# A minibinder against a pyridoxamine 5'-phosphate oxidase domain protein

The starting design is a 73-residue, three-helix minibinder that lays helix 2, helix 3 and their connecting loop against its target, a pyridoxamine 5'-phosphate oxidase N-terminal domain-containing protein from Campylobacterota.

Target sequence: MKTLTELLAGFQSVVLGTLGSNGYPFSSYAPFYYDGEEVYIFISNLATHAKNIQSTPRASTLFVEDESKSENIFARKRISLQCDVTSVSREDERFNTIMENFKDKFDAPIVTMLMGMKDFNLYALKPIYGEATFGFGEAYHIGGEKMNTLVIRRGDKGHK

Starting design: MSKKEVIEEALELIEKLLKENKKKIKNEEDAIKYGEKGLEILEKILYEYNVDDVDLYEPAWKIMKKVREIKSE

The two helices cover a largely nonpolar stretch of the target from P109 to F120, while the loop runs alongside target L46 and K51. All structures and binding changes here are computed, and none has been confirmed by measurement. Each mutant is made from the running best and compared with it.

## The surface around target P109

The first mutation is M64→V, in helix 3, where methionine rests against target P109, I110 and M113. Predicted binding is diminished. Valine keeps I110 and M113 but loses P109, probably for lack of reach, and new contacts from binder E43 and V54 do not compensate.

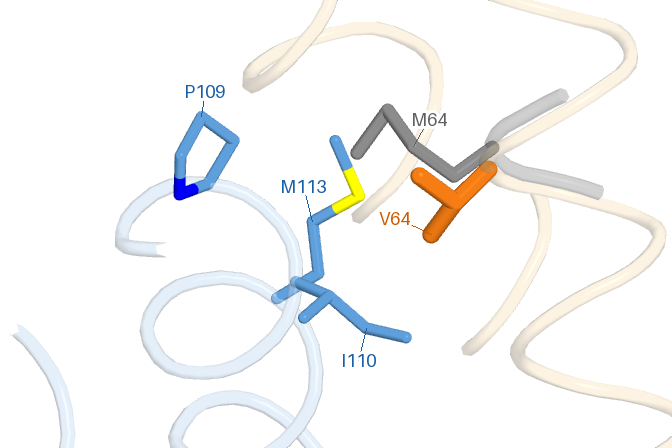
M64→V beside target P109, I110 and M113, with the old side chain gray, the new one orange and target residues blue. The close-ups each come from a single predicted structure, whose polar contacts are dashed; a bond that most other predictions lack is treated as absent in the text.

I32→N replaces a helix 2 isoleucine that lies against target P109 and T112. The binding outlook is strongly negative in the prediction. The binder can no longer be placed reliably, so I can only infer that a polar amide suits this surface poorly.

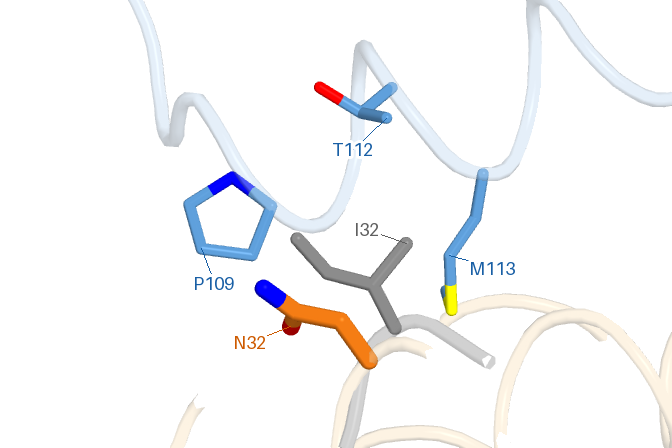
I32→N with target P109, T112 and M113.

## The loop and its flanking helices

D52→Y changes a loop aspartate that forms a salt bridge with target K51. The modelled complex is about equally stable, so the starting design stays. Tyrosine only grazes target L46 and K51, but binder Y47 and V54 pick up contacts that may offset the lost bridge.

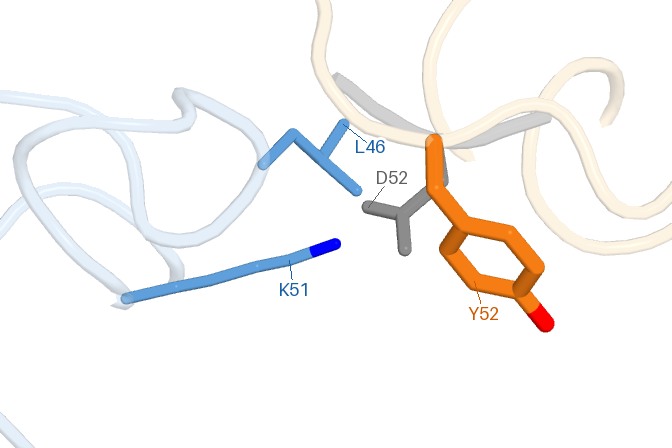
D52→Y with target L46 and K51.

Y57→H alters a helix 3 tyrosine that touches target P31, L114 and F120 and hydrogen-bonds to the F42 backbone. My read of the prediction is a gain in affinity, and this becomes the running best. Histidine keeps F42 and F120 while trading P31 and L114 for I43, and binder V54 adds a backbone hydrogen bond to target A47. The loop may be better seated, though the contacts do not establish that the smaller ring itself is preferable.

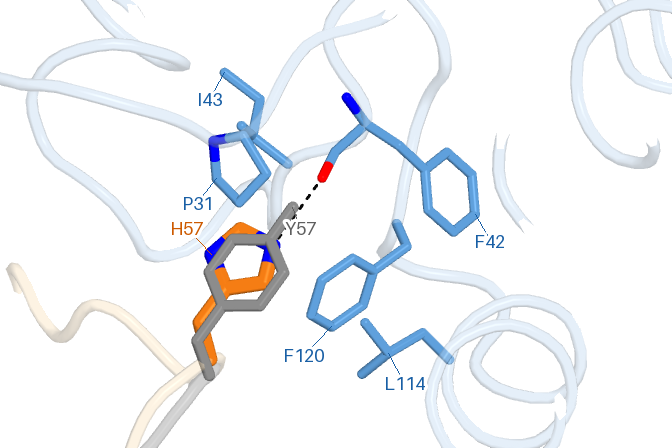
Y57→H among target P31, F42, I43, L114 and F120.

E36→I replaces a helix 2 glutamate leaning on target M113. Predicted affinity stays level, and the mutation is not kept. Isoleucine touches target G116 as well as M113, apparently too small an addition to matter.

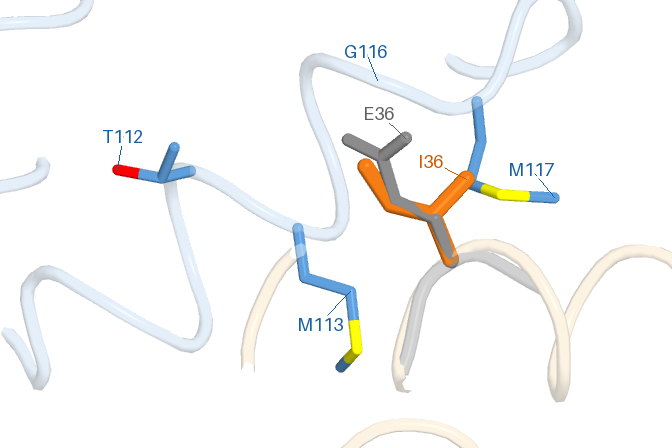
E36→I with target T112, M113, G116 and M117.

W61→E exchanges the helix 3 tryptophan that covers target I110. The computed effect is a reduction in binding. Glutamate still reaches I110, but a charged group is presumably a poorer partner for it than a broad ring.

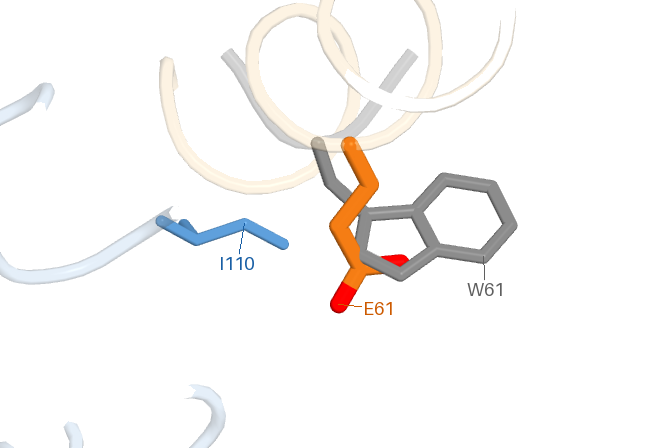
W61→E beside target I110.

D53→Y changes a loop residue that pairs its backbone with target L46 and its charge with target K51. Predicted binding is greatly diminished. Tyrosine merely brushes target L46 and A47, and binder V54 loses its bond to A47, suggesting that the bulky ring unseats the loop.

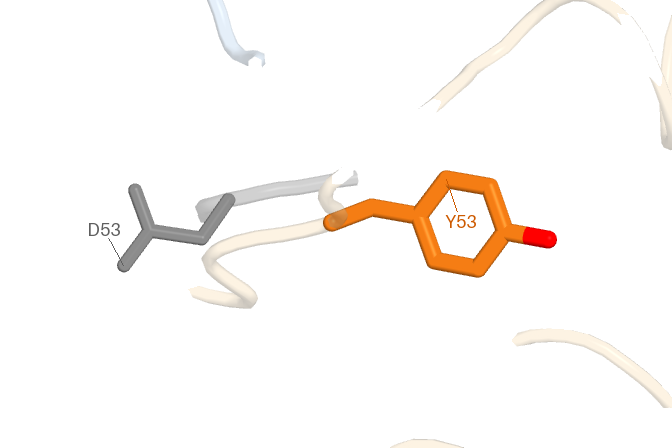
D53→Y, with the old binder laid onto the new pose and no target residue near enough to draw.

D52→Y/L56→S alters both the loop aspartate paired with target K51 and a helix 3 leucine nestled among target S44, L46 and F120. The predicted outlook is strongly negative, with no trustworthy placement of the binder. Since D52→Y alone is neutral in the starting design, I suspect the loss of leucine's nonpolar bulk, although L56→S is not tested alone.

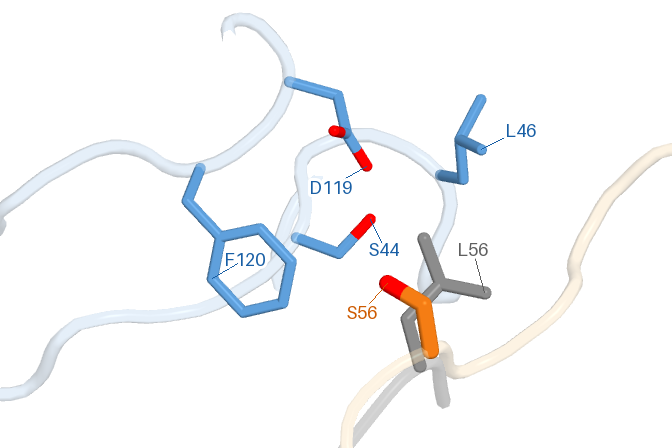
L56→S with target S44, L46, D119 and F120.

## Around target M117, D119 and F120

E40→K reverses the charge of a helix 2 residue that lies against target M117 in the running best. Following this mutation the modelled complex is more stable, and it is carried forward with Y57→H. Lysine keeps the same contact, while binder E36 leaves target M113, so contacts do not explain the gain. A less acidic helix may suit the region around target D119.

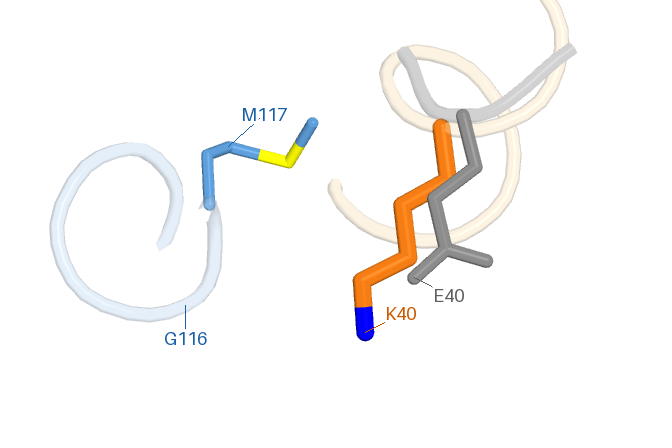
E40→K with target G116 and M117.

In E43→L/R68→W, the original helix 2 glutamate touches target M117 close to the like-charged D119, and the helix 3 arginine bridges to target D107 and rests on P109. I read the prediction as a large loss in affinity. Leucine meets M117 and D119, and tryptophan retains only P109. The missing salt bridge is a plausible cause, but the two mutations cannot be separated.

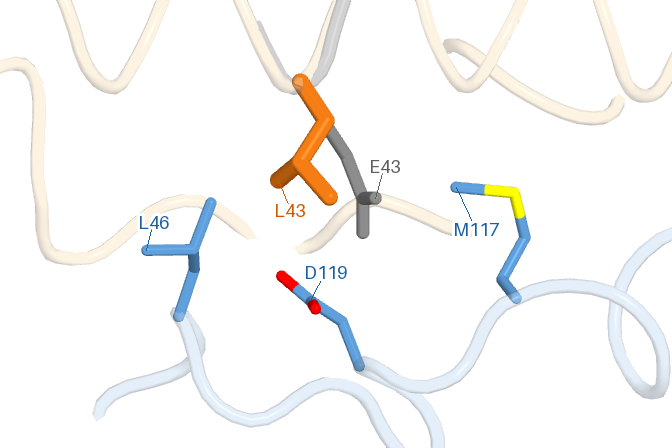
E43→L with target L46, M117 and D119.

L39→Y/D53→S changes a helix 2 leucine touching target M117 and the loop aspartate that holds target L46 and K51. For this mutant, predicted affinity falls sharply. Tyrosine adds target F120 and a hydrogen bond to D119, while serine keeps the backbone pairing but offers K51 only a hydrogen bond. Neighbouring helix 2 contacts also rearrange, so crowding by the ring, the lost charge or both could be responsible.

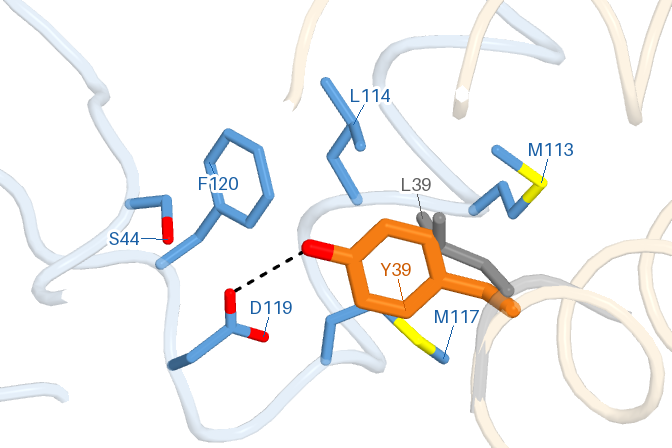
L39→Y among target S44, M113, L114, M117, D119 and F120.

E43→D/R68→E returns to the glutamate beside target M117 and D119 and the arginine on target D107 and P109. The computed effect is a large reduction in binding. Aspartate preserves both the M117 contact and the like-charge encounter, while binder E68 finds no lasting partner. Both mutants lacking R68 fare badly, which points toward its salt bridge without isolating it.

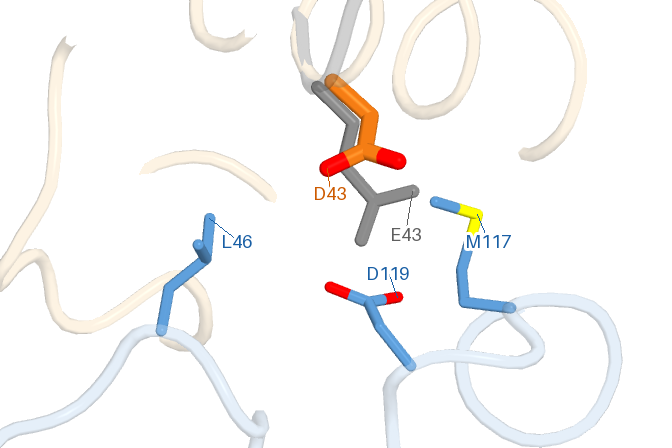
E43→D with target L46, M117 and D119.

H57→Y restores the original residue where histidine bonds to the target F42 backbone and touches I43 and F120. Predicted binding is essentially unaffected, so histidine stays. Tyrosine recovers target P31 and L114 and keeps F42 and F120. With binder K40 present either ring serves, so histidine's earlier advantage seems to depend on context.

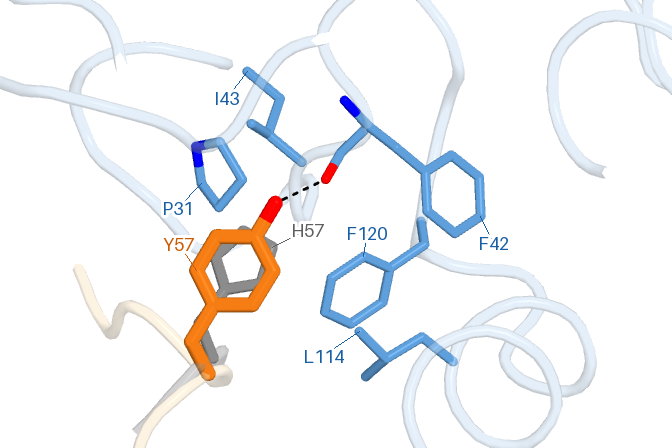
H57→Y among target P31, F42, I43, L114 and F120.

E43→K/K66→I changes the glutamate next to target M117 and D119, along with a helix 3 lysine that has no persistent target contact. The predicted outlook is positive, and both mutations enter the running best. Binder K43 keeps M117 and forms a salt bridge with D119, while I66 stays off the interface. Turning repulsion into attraction is the natural explanation, though a contribution from I66 cannot be excluded.

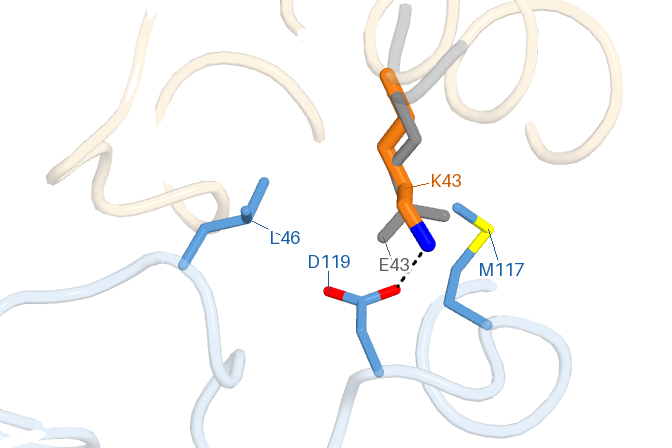
E43→K with target L46, M117 and D119.

## Behind the interface and along helix 2

P59→I replaces a helix 3 proline that makes no consistent contact with the target. The modelled complex is much less stable. Isoleucine makes none either, but binder V54 loses its bond to target A47, while binder D53 and A60 gain target T48 and L114, respectively. Proline may help set the geometry of the helix and adjoining loop.

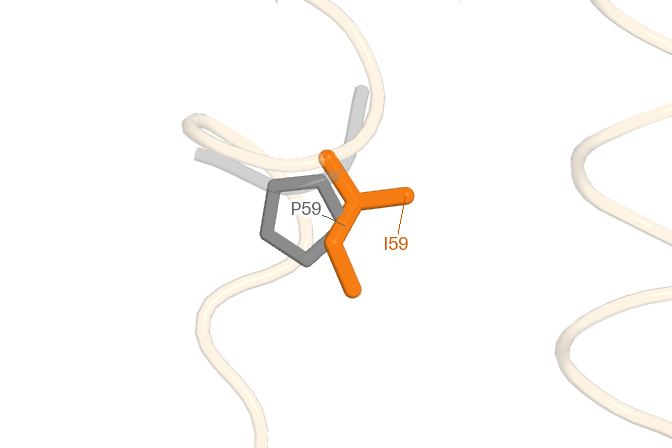
P59→I, with no target residue near enough to draw.

L18→I lies in helix 1, where leucine does not engage the target. I read no real difference in predicted affinity, and leucine stays. Isoleucine also lacks a target partner, and the fold probably accommodates this conservative swap.

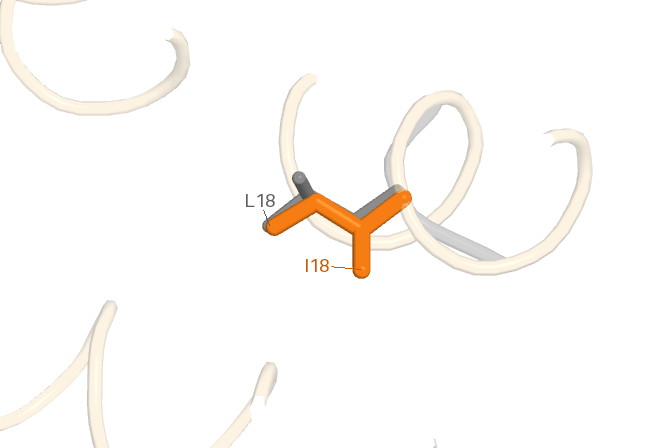
L18→I, with no target residue within drawing range.

E36→D shortens the helix 2 glutamate, which now rests against target G116. Relative to the running best, predicted affinity falls steeply. Aspartate only skims target M113, G116 and M117, and binder I32 loses M113. Given that isoleucine is tolerated here earlier, nonpolar surface probably matters more than charge.

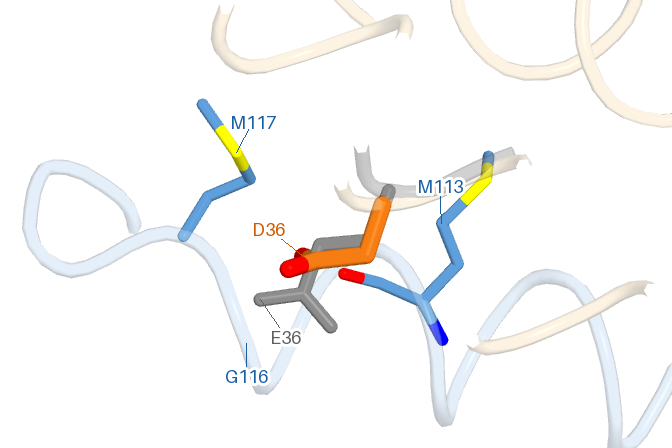
E36→D with target M113, G116 and M117.

E28→V replaces a helix 2 glutamate lying against target P109. The computed effect on binding is neutral, and the mutation is not retained. Valine makes the same contact, suggesting that it does not depend on the charge.

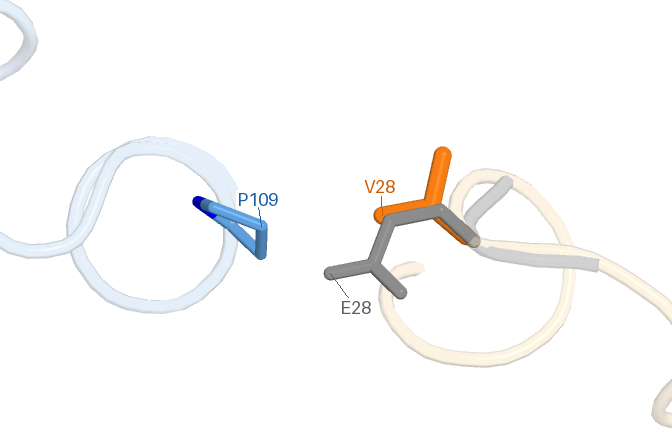
E28→V beside target P109.

## The interface as a whole

The overall best design carries Y57→H/E40→K/E43→K/K66→I. It is predicted to bind far better than the start, with a confidently modelled interface.

Final design: MSKKEVIEEALELIEKLLKENKKKIKNEEDAIKYGEKGLKILKKILYEYNVDDVDLHEPAWKIMKIVREIKSE

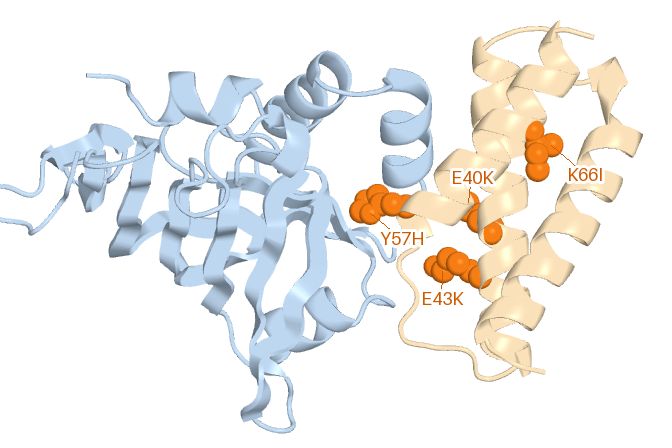
The final complex, with the target pale blue, the binder pale orange and side chains that differ from the start as orange spheres.

The predictions favor substantial nonpolar side chains at binder positions 32, 61 and 64, covering target P109, I110 and M113, and probably leucine at 56 against target L46 and F120. Binder position 57 accepts histidine or tyrosine, each bonding to the target F42 backbone. Around these they favor complementary charges, with binder D53, K43 and R68 facing target K51, D119 and D107, although that evidence comes largely from double mutants. Lysine is also preferred to glutamate at binder position 40.

The models favor keeping the loop's backbone paired with target L46 and A47, with binder P59 retained nearby. Binder positions 18, 28 and 52 tolerate the single substitutions tried. What they disfavor is a polar replacement on the nonpolar face, valine at 64, aspartate at 36, or a bulky ring at 53 and possibly at 39.